The starting design was a 115-residue nanobody (VHH) that adopted no well-defined position on its target, a RelE family toxin from Chitinophagaceae. All structures and binding outcomes here were predicted computationally, and none was measured.

Target: MSYQVVFQSEAVIDTQTAFEWYEQQRSGLGYELIEEIEEALERLSRHPQHYSAPNQKYRKLRIKRFPYLIIFEIEDLKVIVIAVRRISQEPIH

Starting design: QVQLVESGGALVQPGGSLRLSCAASGFTSTRLLMRWYRQAPGKEREWVAGMLLIDGTTSYEDSVKGRFTISRDDARNTVYLQMNSLKPEDTAVYYCNVRGRRNYWGQGTQVTVSS

A model of the two together, with the target as the first chain:
């Protein structure tokens, strides 16, 4: 059984912004980022509950090779991607 | 299973135009990127253009910018490559590509630009 993956508008913008930034660093690097995101989404579509939800908040999954997290929630048979955020050392307020 | 079928390749004169199609089936909601590649005889396959499927953002290899336009029809699950101002160096087999756990390629469509 597979969950449908759905992006909220903020996550779409996050993904586009990250893609464009890496393409400015080196042609093709943004595509490598998207490939890692797709691989992560494949894992989420099959076993989204594998990733814990501390404090009953959104769940997180780290993307391979890149310092990004996919922030998501599960609703029925959907994985709702809330944000795609760069990993930061600063506290969240 | 993901299946990709390219079509629209033809023989055209320099300066001409051609529209390629990539019909896709078996896609899941996890696919974010569709790309066009081309391969000239004796050369490695090279990236030409890509589209980020979640918002339609496009990007192009420098030699085709302003001449090639990638677009899509979500209702038909099809991506297009409009090629204008074609040059002999655009001669190649054109492939569409989707990546996931592995690369999915179509069988390719031949574009020949010759007088």
């Amino acid at each position: 059984m597979s969950y449908q993956v759905v992006f909220q508008s903020e996550a779409v913008i996050d993904t586009q912004t990250a893609f464009e930034w890496y393409e400015q660093q080196r042609s093709g690097l943004g595509y490598e980022l998207i490939e890692e995101i797709e691989e992560a989404l494949e894992r989420l579509s099959r076993h989204p509950q594998h990733y814990s939800a501390p404090n009953q908040k959104y769940r997180k999954l780290r993307i391979k090779r890149f310092p990004y997290l996919i922030i998501f929630e599960i609703e029925d048979l959907k994985v709702i991607v809330i944000a795609v955020r760069r990993i930061s050392q600063e506290p969240i307020h | 299973q993901v299946q990709l079928v390219e079509s629209g390749g033809a023989l055209v004169q320099p300066g001409g135009s051609l529209r390629l199609s990539c019909a896709a089936s078996g896609f899941t909601s996890t696919r974010l990127l569709m790309r066009w590649y081309r391969q000239a005889p004796g050369k490695e396959r090279e990236w030409v253009a890509g589209m980020l499927l979640i918002d339609g953002t496009t990007s192009y290899e420098d030699s085709v910018k302003g001449r090639f336009t990638i677009s899509r029809d979500d209702a038909r699950n099809t991506v297009y490559l409009q090629m204008n101002s074609l040059k002999p160096e655009d001669t190649a087999v054109y492939y569409c590509n989707v990546r996931g756990r592995r690369n999915y390629w179509g069988q390719g469509t031949q574009v020949t630009v010759s007088s």

Numbering is sequential along each chain, not by an antibody scheme. Each variant was made from, and compared with, the best design so far, called the template. Edited residues always belong to the binder.

Variant p.Arg31Lys/p.Ile54Asp changed CDR1 and CDR2, where neither residue had an assignable contact. In short, binding was likely worse. Exchanging one basic side chain for another and adding an acid left the pose unresolved.

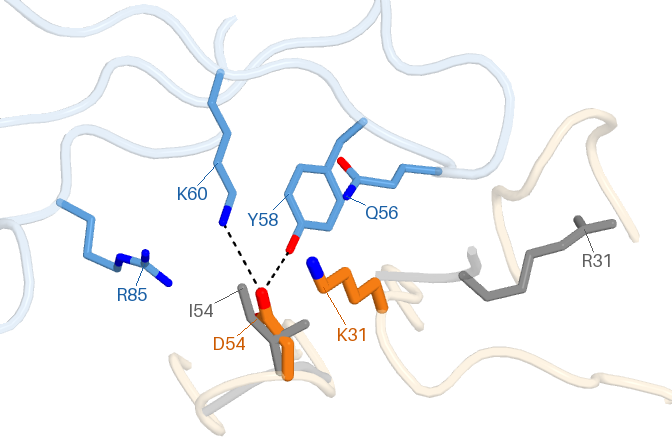
The p.Arg31Lys/p.Ile54Asp edits near target Gln56, Tyr58, Lys60 and Arg85, with the old binder superposed on the new pose (old side chains gray, new orange, target blue). Dashes in these pictures mark polar contacts in a single prediction; the text follows the consensus of the predictions, so the two can differ.

Variant p.Thr30Lys/p.Leu52Asn put polar residues at two other CDR1 and CDR2 positions without known partners. According to the prediction, it held the target less well. No reliable pose emerged to explain why.

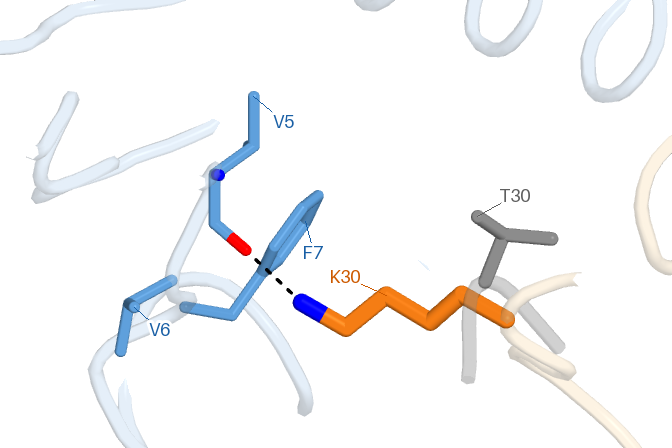
The p.Thr30Lys edit near target Val5, Val6 and Phe7, old binder superposed on the new pose.

Variant p.Arg99Tyr/p.Arg101Met removed two CDR3 charges, also without defined contacts. The model placed it below the template, and its position remained uncertain.

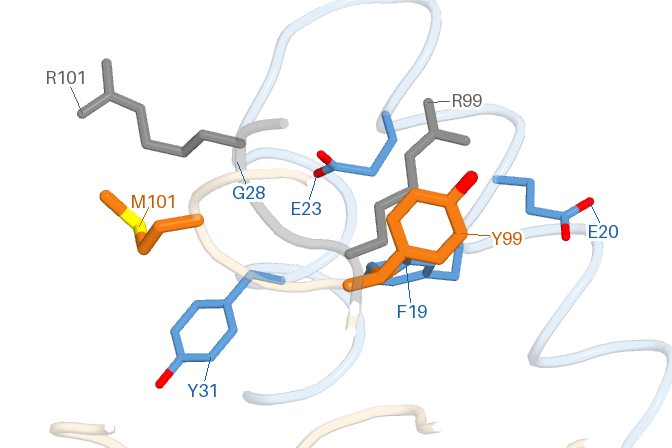
The p.Arg99Tyr/p.Arg101Met edits near target Phe19, Glu23 and Tyr31, old binder superposed on the new pose.

Variant p.Leu33Ala/p.Arg99Gly shortened a CDR1 and a CDR3 residue in the still unplaced binder. Predicted binding rose sharply, and this became the template. A defined pose appeared, with Ala33 against target Tyr31, its backbone hydrogen-bonded to target Glu38, and Gly99 just grazing Glu38. Removing bulk may have let the binder approach this helix, although neither edit was tested alone.

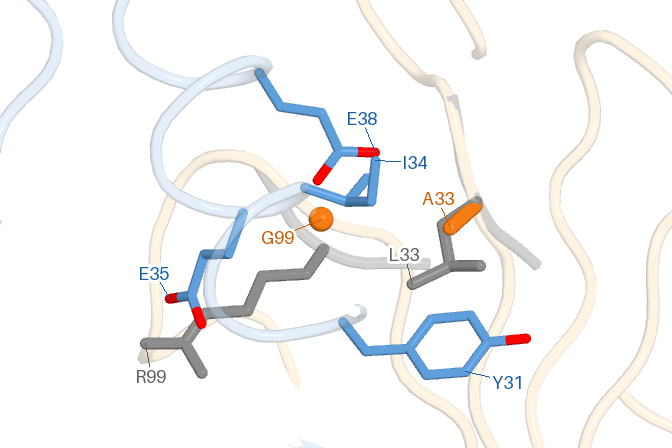
The p.Leu33Ala/p.Arg99Gly edits with target Tyr31, Ile34, Glu35 and Glu38.

Variant p.Ser29Val replaced a CDR1 serine that lay against target strand residue Val5 and hydrogen-bonded to its backbone. The edited binder was expected to bind less tightly. Valine kept the packing but, lacking a hydroxyl, lost the bond, a likely cause of the decline. Binder Thr28 also lost its hydrogen bond to target Glu42.

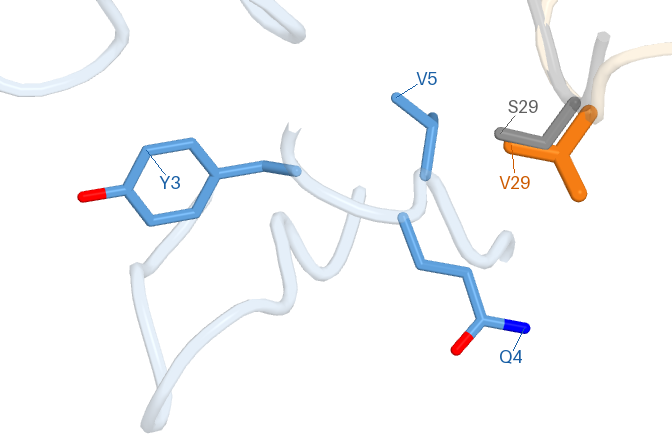
The p.Ser29Val edit with target Tyr3, Gln4 and Val5.

Variant p.Thr57Ser/p.Asn103Gly trimmed Thr57 in CDR2, which brushed target Phe19 and Tyr31, and Asn103 in CDR3, which had no lasting contact. The computed call was better, and both edits were carried forward. Ser57 made a backbone hydrogen bond to target Tyr31 as binder Ser59 lost its bond to that residue, and binder Ile54 settled against target Gln16. Gly103 stayed out of contact. CDR2 may have seated better without the threonine methyl, but the two contributions could not be separated.

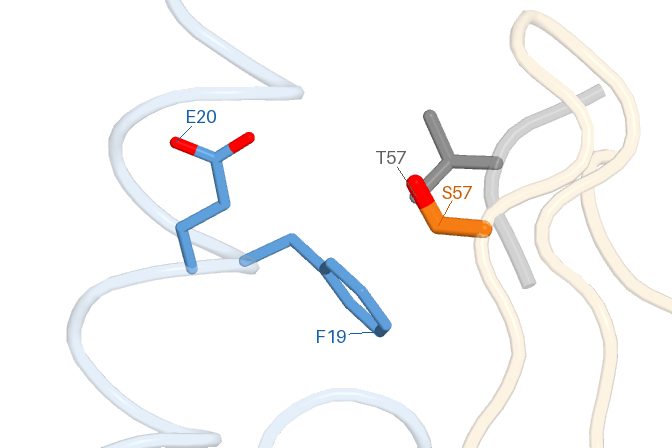
The p.Thr57Ser edit with target Phe19 and Glu20.

Variant p.Thr30His/p.Leu32Ser altered two CDR1 residues. Thr30 packed against target Leu41 and Glu42 and hydrogen-bonded to the latter, while Leu32 nestled among target Phe7, Ile34, Ile37, Glu38 and Leu41. The upshot was likely much worse binding. His30 preserved the threonine's contacts, whereas Ser32 added a hydrogen bond to Glu38 but gave up all the leucine's packing. Vacating that largely hydrophobic patch was probably the greater cost.

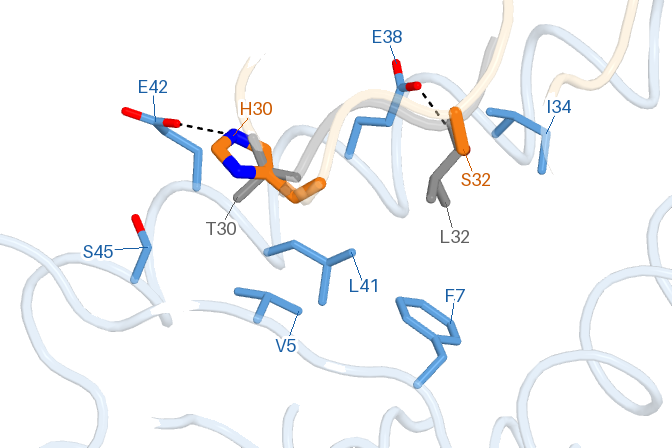
The p.Thr30His/p.Leu32Ser edits with target Phe7, Ile34, Glu38, Leu41 and Glu42.

Variant p.Thr30Gly removed only the side chain that met target Leu41 and Glu42. The prediction made it worse at holding the target. Glycine merely skimmed target Val5, Glu38 and Leu41, suggesting that the threonine's packing and hydrogen bond were useful, though added loop flexibility may also have mattered.

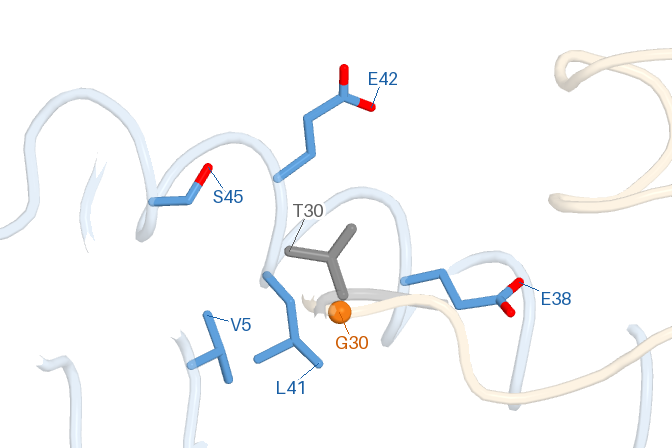
The p.Thr30Gly edit with target Val5, Glu38, Leu41 and Glu42.

Variant p.Leu52Phe enlarged a CDR2 residue resting on target Phe19 and Ile34. It was modelled below the template. The ring kept Ile34 but traded Phe19 for target Thr15 and Gln16, and binder Ile54 no longer packed against Gln16. The site appeared to fit leucine better than a larger, rigid aromatic.

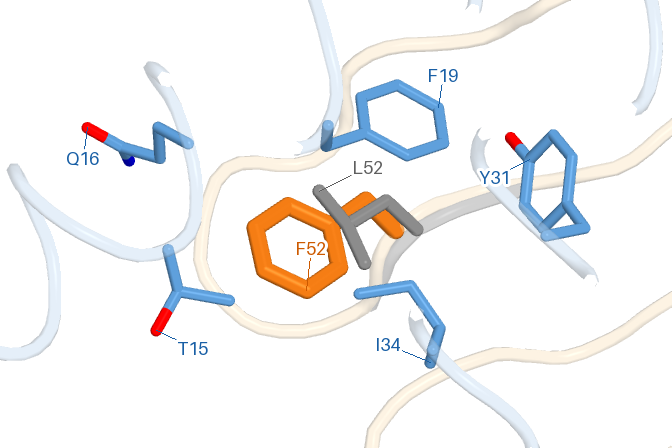
The p.Leu52Phe edit with target Thr15, Gln16, Phe19 and Ile34.

Variant p.Thr28Arg/p.Thr30Leu replaced two CDR1 threonines, of which Thr28 lightly touched target Glu42 and Thr30 engaged Leu41 and Glu42. Predicted binding fell steeply. Arg28 found no stable partner, Leu30 lay against target Phe7 instead, and binder Lys65 lost its hydrogen bond to target Ser27. The changes at distant positions suggested that the binder had shifted on the target.

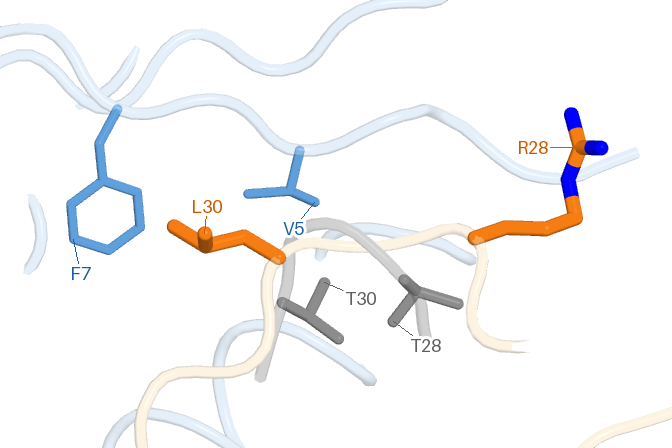
The p.Thr28Arg/p.Thr30Leu edits near target Val5 and Phe7, old binder superposed on the new pose.

Variant p.Ala33Val/p.Gly99Arg added bulk at Ala33, which contacted target Tyr31 and Glu38, and at Gly99, which grazed Glu35 and Glu38. It was expected to bind far less tightly. Val33 additionally reached target Ile34, Arg99 only brushed Glu35, and binder Arg31 and Arg101 gained salt bridges. However, binder Ile54 lost its packing on target Gln16, and Ser57 its bond to Tyr31. The larger residues may have levered CDR2 out of position.

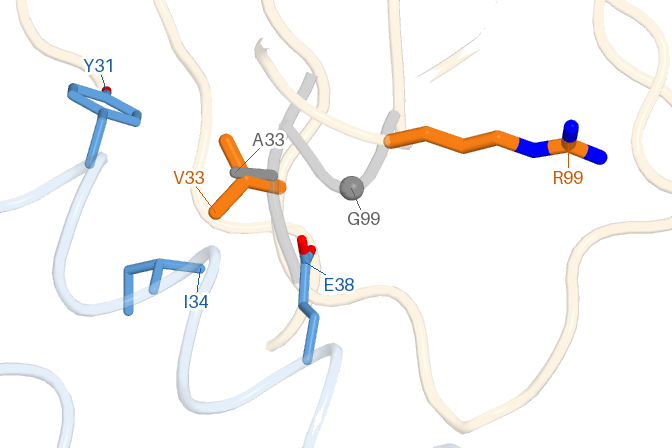
The p.Ala33Val/p.Gly99Arg edits with target Tyr31, Ile34 and Glu38.

Variant p.Thr30Arg/p.Arg102Leu changed the threonine at target Leu41 and Glu42 and a CDR3 arginine that lay against target Glu39, near the like-charged Lys64. The model's verdict was much worse. The binder no longer had a dependable pose, so contacts could not show which edit was responsible.

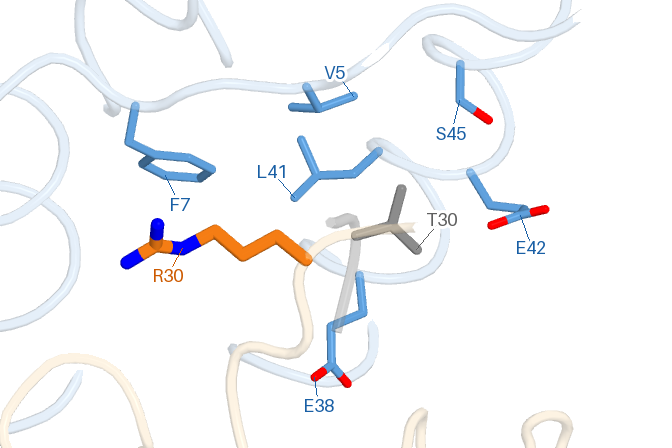
The p.Thr30Arg edit with target Glu38, Leu41, Glu42 and Ser45.

Variant p.Ala33Val/p.Asp55Ser enlarged the alanine against target Tyr31 and neutralized a CDR2 aspartate that packed and hydrogen-bonded with target Gln16, close to the acidic Glu20. In brief, binding was likely far weaker. Ser55 kept the hydrogen bond, and Val33 again reached target Ile34. Binder Arg35 switched its salt bridge from target Glu38 to Glu35, and framework Trp47 lost its packing on target Ser27 and Gly28. Both Val33 variants thus fared poorly, consistent with crowding, although valine was never tested alone.

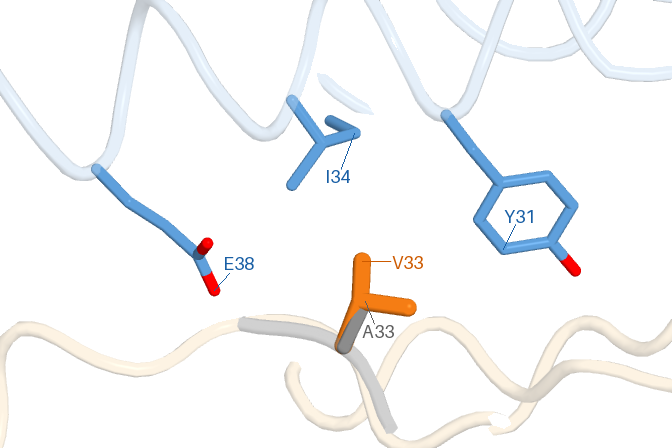
The p.Ala33Val edit with target Tyr31, Ile34 and Glu38.

Variant p.Arg35Asn/p.Ser59Arg replaced CDR1 Arg35, which bonded to the target Tyr31 backbone and formed a salt bridge with Glu38, and CDR2 Ser59, which hydrogen-bonded to target Glu23. By the prediction, it held the target much less well. Asn35 scarcely reached Tyr31, while Arg59 packed against target Phe19, Glu23 and Tyr31 without retaining the hydrogen bond. Binder Trp47 and Lys65 both lost their contacts with target Ser27. The added packing apparently could not replace these polar anchors.

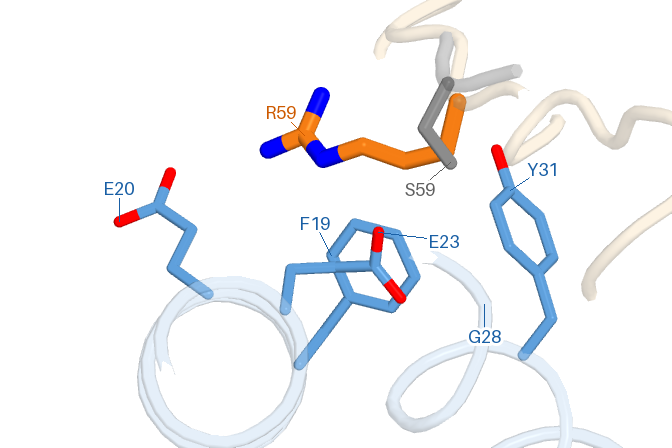
The p.Ser59Arg edit with target Phe19, Glu23 and Tyr31.

Variant p.Arg102His exchanged the CDR3 arginine lying between target Glu39 and Lys64. Its computed standing was about level with the template, which was retained. Histidine kept the Glu39 packing without the like-charge contact, and binder Arg101 formed salt bridges with target Glu35 and Glu36. These apparent gains brought no clear net benefit.

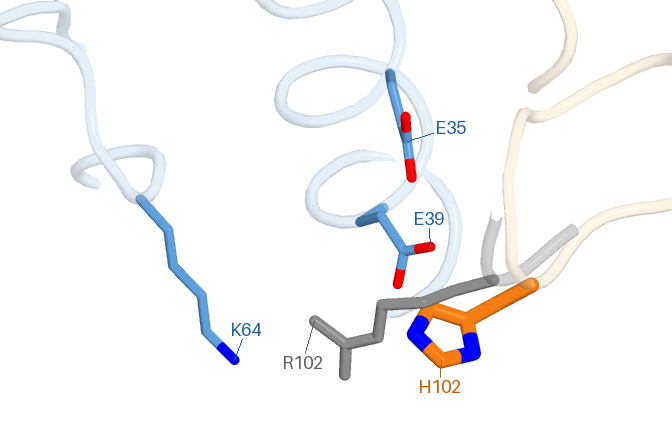
The p.Arg102His edit with target Glu35, Glu39 and Lys64.

Variant p.Arg31Ile removed a CDR1 arginine that packed against target Glu42 and formed a salt bridge with it. Predicted binding went up, and the edit was kept. Ile31 made only glancing contact with target Glu38, so the contacts did not explain the gain. A β-branched residue may have steadied the loop between binder Thr30 and Leu32.

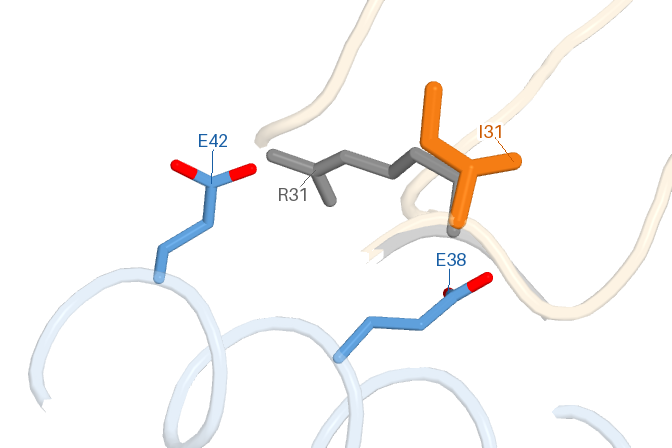
The p.Arg31Ile edit with target Glu38 and Glu42.

The best design overall was p.Arg31Ile/p.Leu33Ala/p.Thr57Ser/p.Arg99Gly/p.Asn103Gly. It had a confidently modelled interface and was predicted to bind far better than the starting design.

Final design: QVQLVESGGALVQPGGSLRLSCAASGFTSTILAMRWYRQAPGKEREWVAGMLLIDGSTSYEDSVKGRFTISRDDARNTVYLQMNSLKPEDTAVYYCNVGGRRGYWGQGTQVTVSS

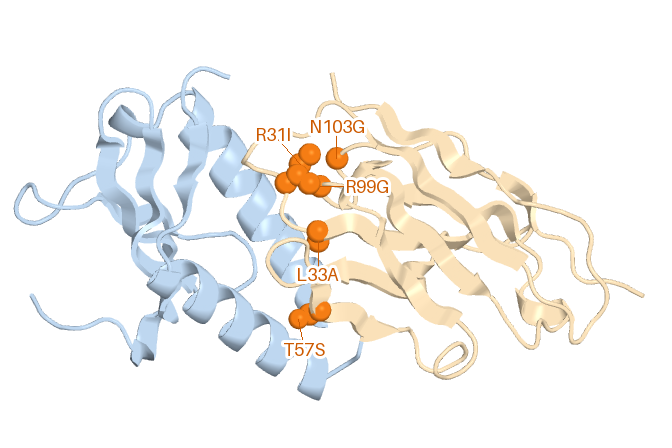
The whole final complex, with the target pale blue, the binder pale orange and side chains differing from the start as orange spheres.

The predictions favored a binder seated closely along the target helix from Tyr31 to Glu42, with CDR1 carrying much of the interface. They favored small hydroxyl side chains at binder positions 29 and 30, for the target's Val5 backbone and Glu42, and leucine at 32 for the hydrophobic patch of Phe7, Ile34, Ile37 and Leu41. Small residues at binder 33 and 99, with a long basic one at 35, suited the surface around target Tyr31 and Glu38. Isoleucine was preferred to arginine at 31.

In CDR2, the favored design used leucine at 52 against target Phe19 and Ile34, polar Asp55 and Ser59 for target Gln16 and Glu23, and backbone bonds from positions 50 and 51 to target Tyr31. Framework Trp47 and Lys65 engaged the target loop at Ser27. In CDR3, Arg101 and Arg102 met the acidic Glu35, Glu36 and Glu39, although histidine served about equally at 102.

The predictions disfavored removing the hydroxyl at 29, deleting the side chain at 30 and placing phenylalanine at 52. On the evidence of paired edits only, they also disfavored added bulk at 33 and 99 and shortening Leu32 or Arg35. Despite the acidic surface, additional salt bridges were no reliable guide to better predicted binding, and close fit appeared to matter more.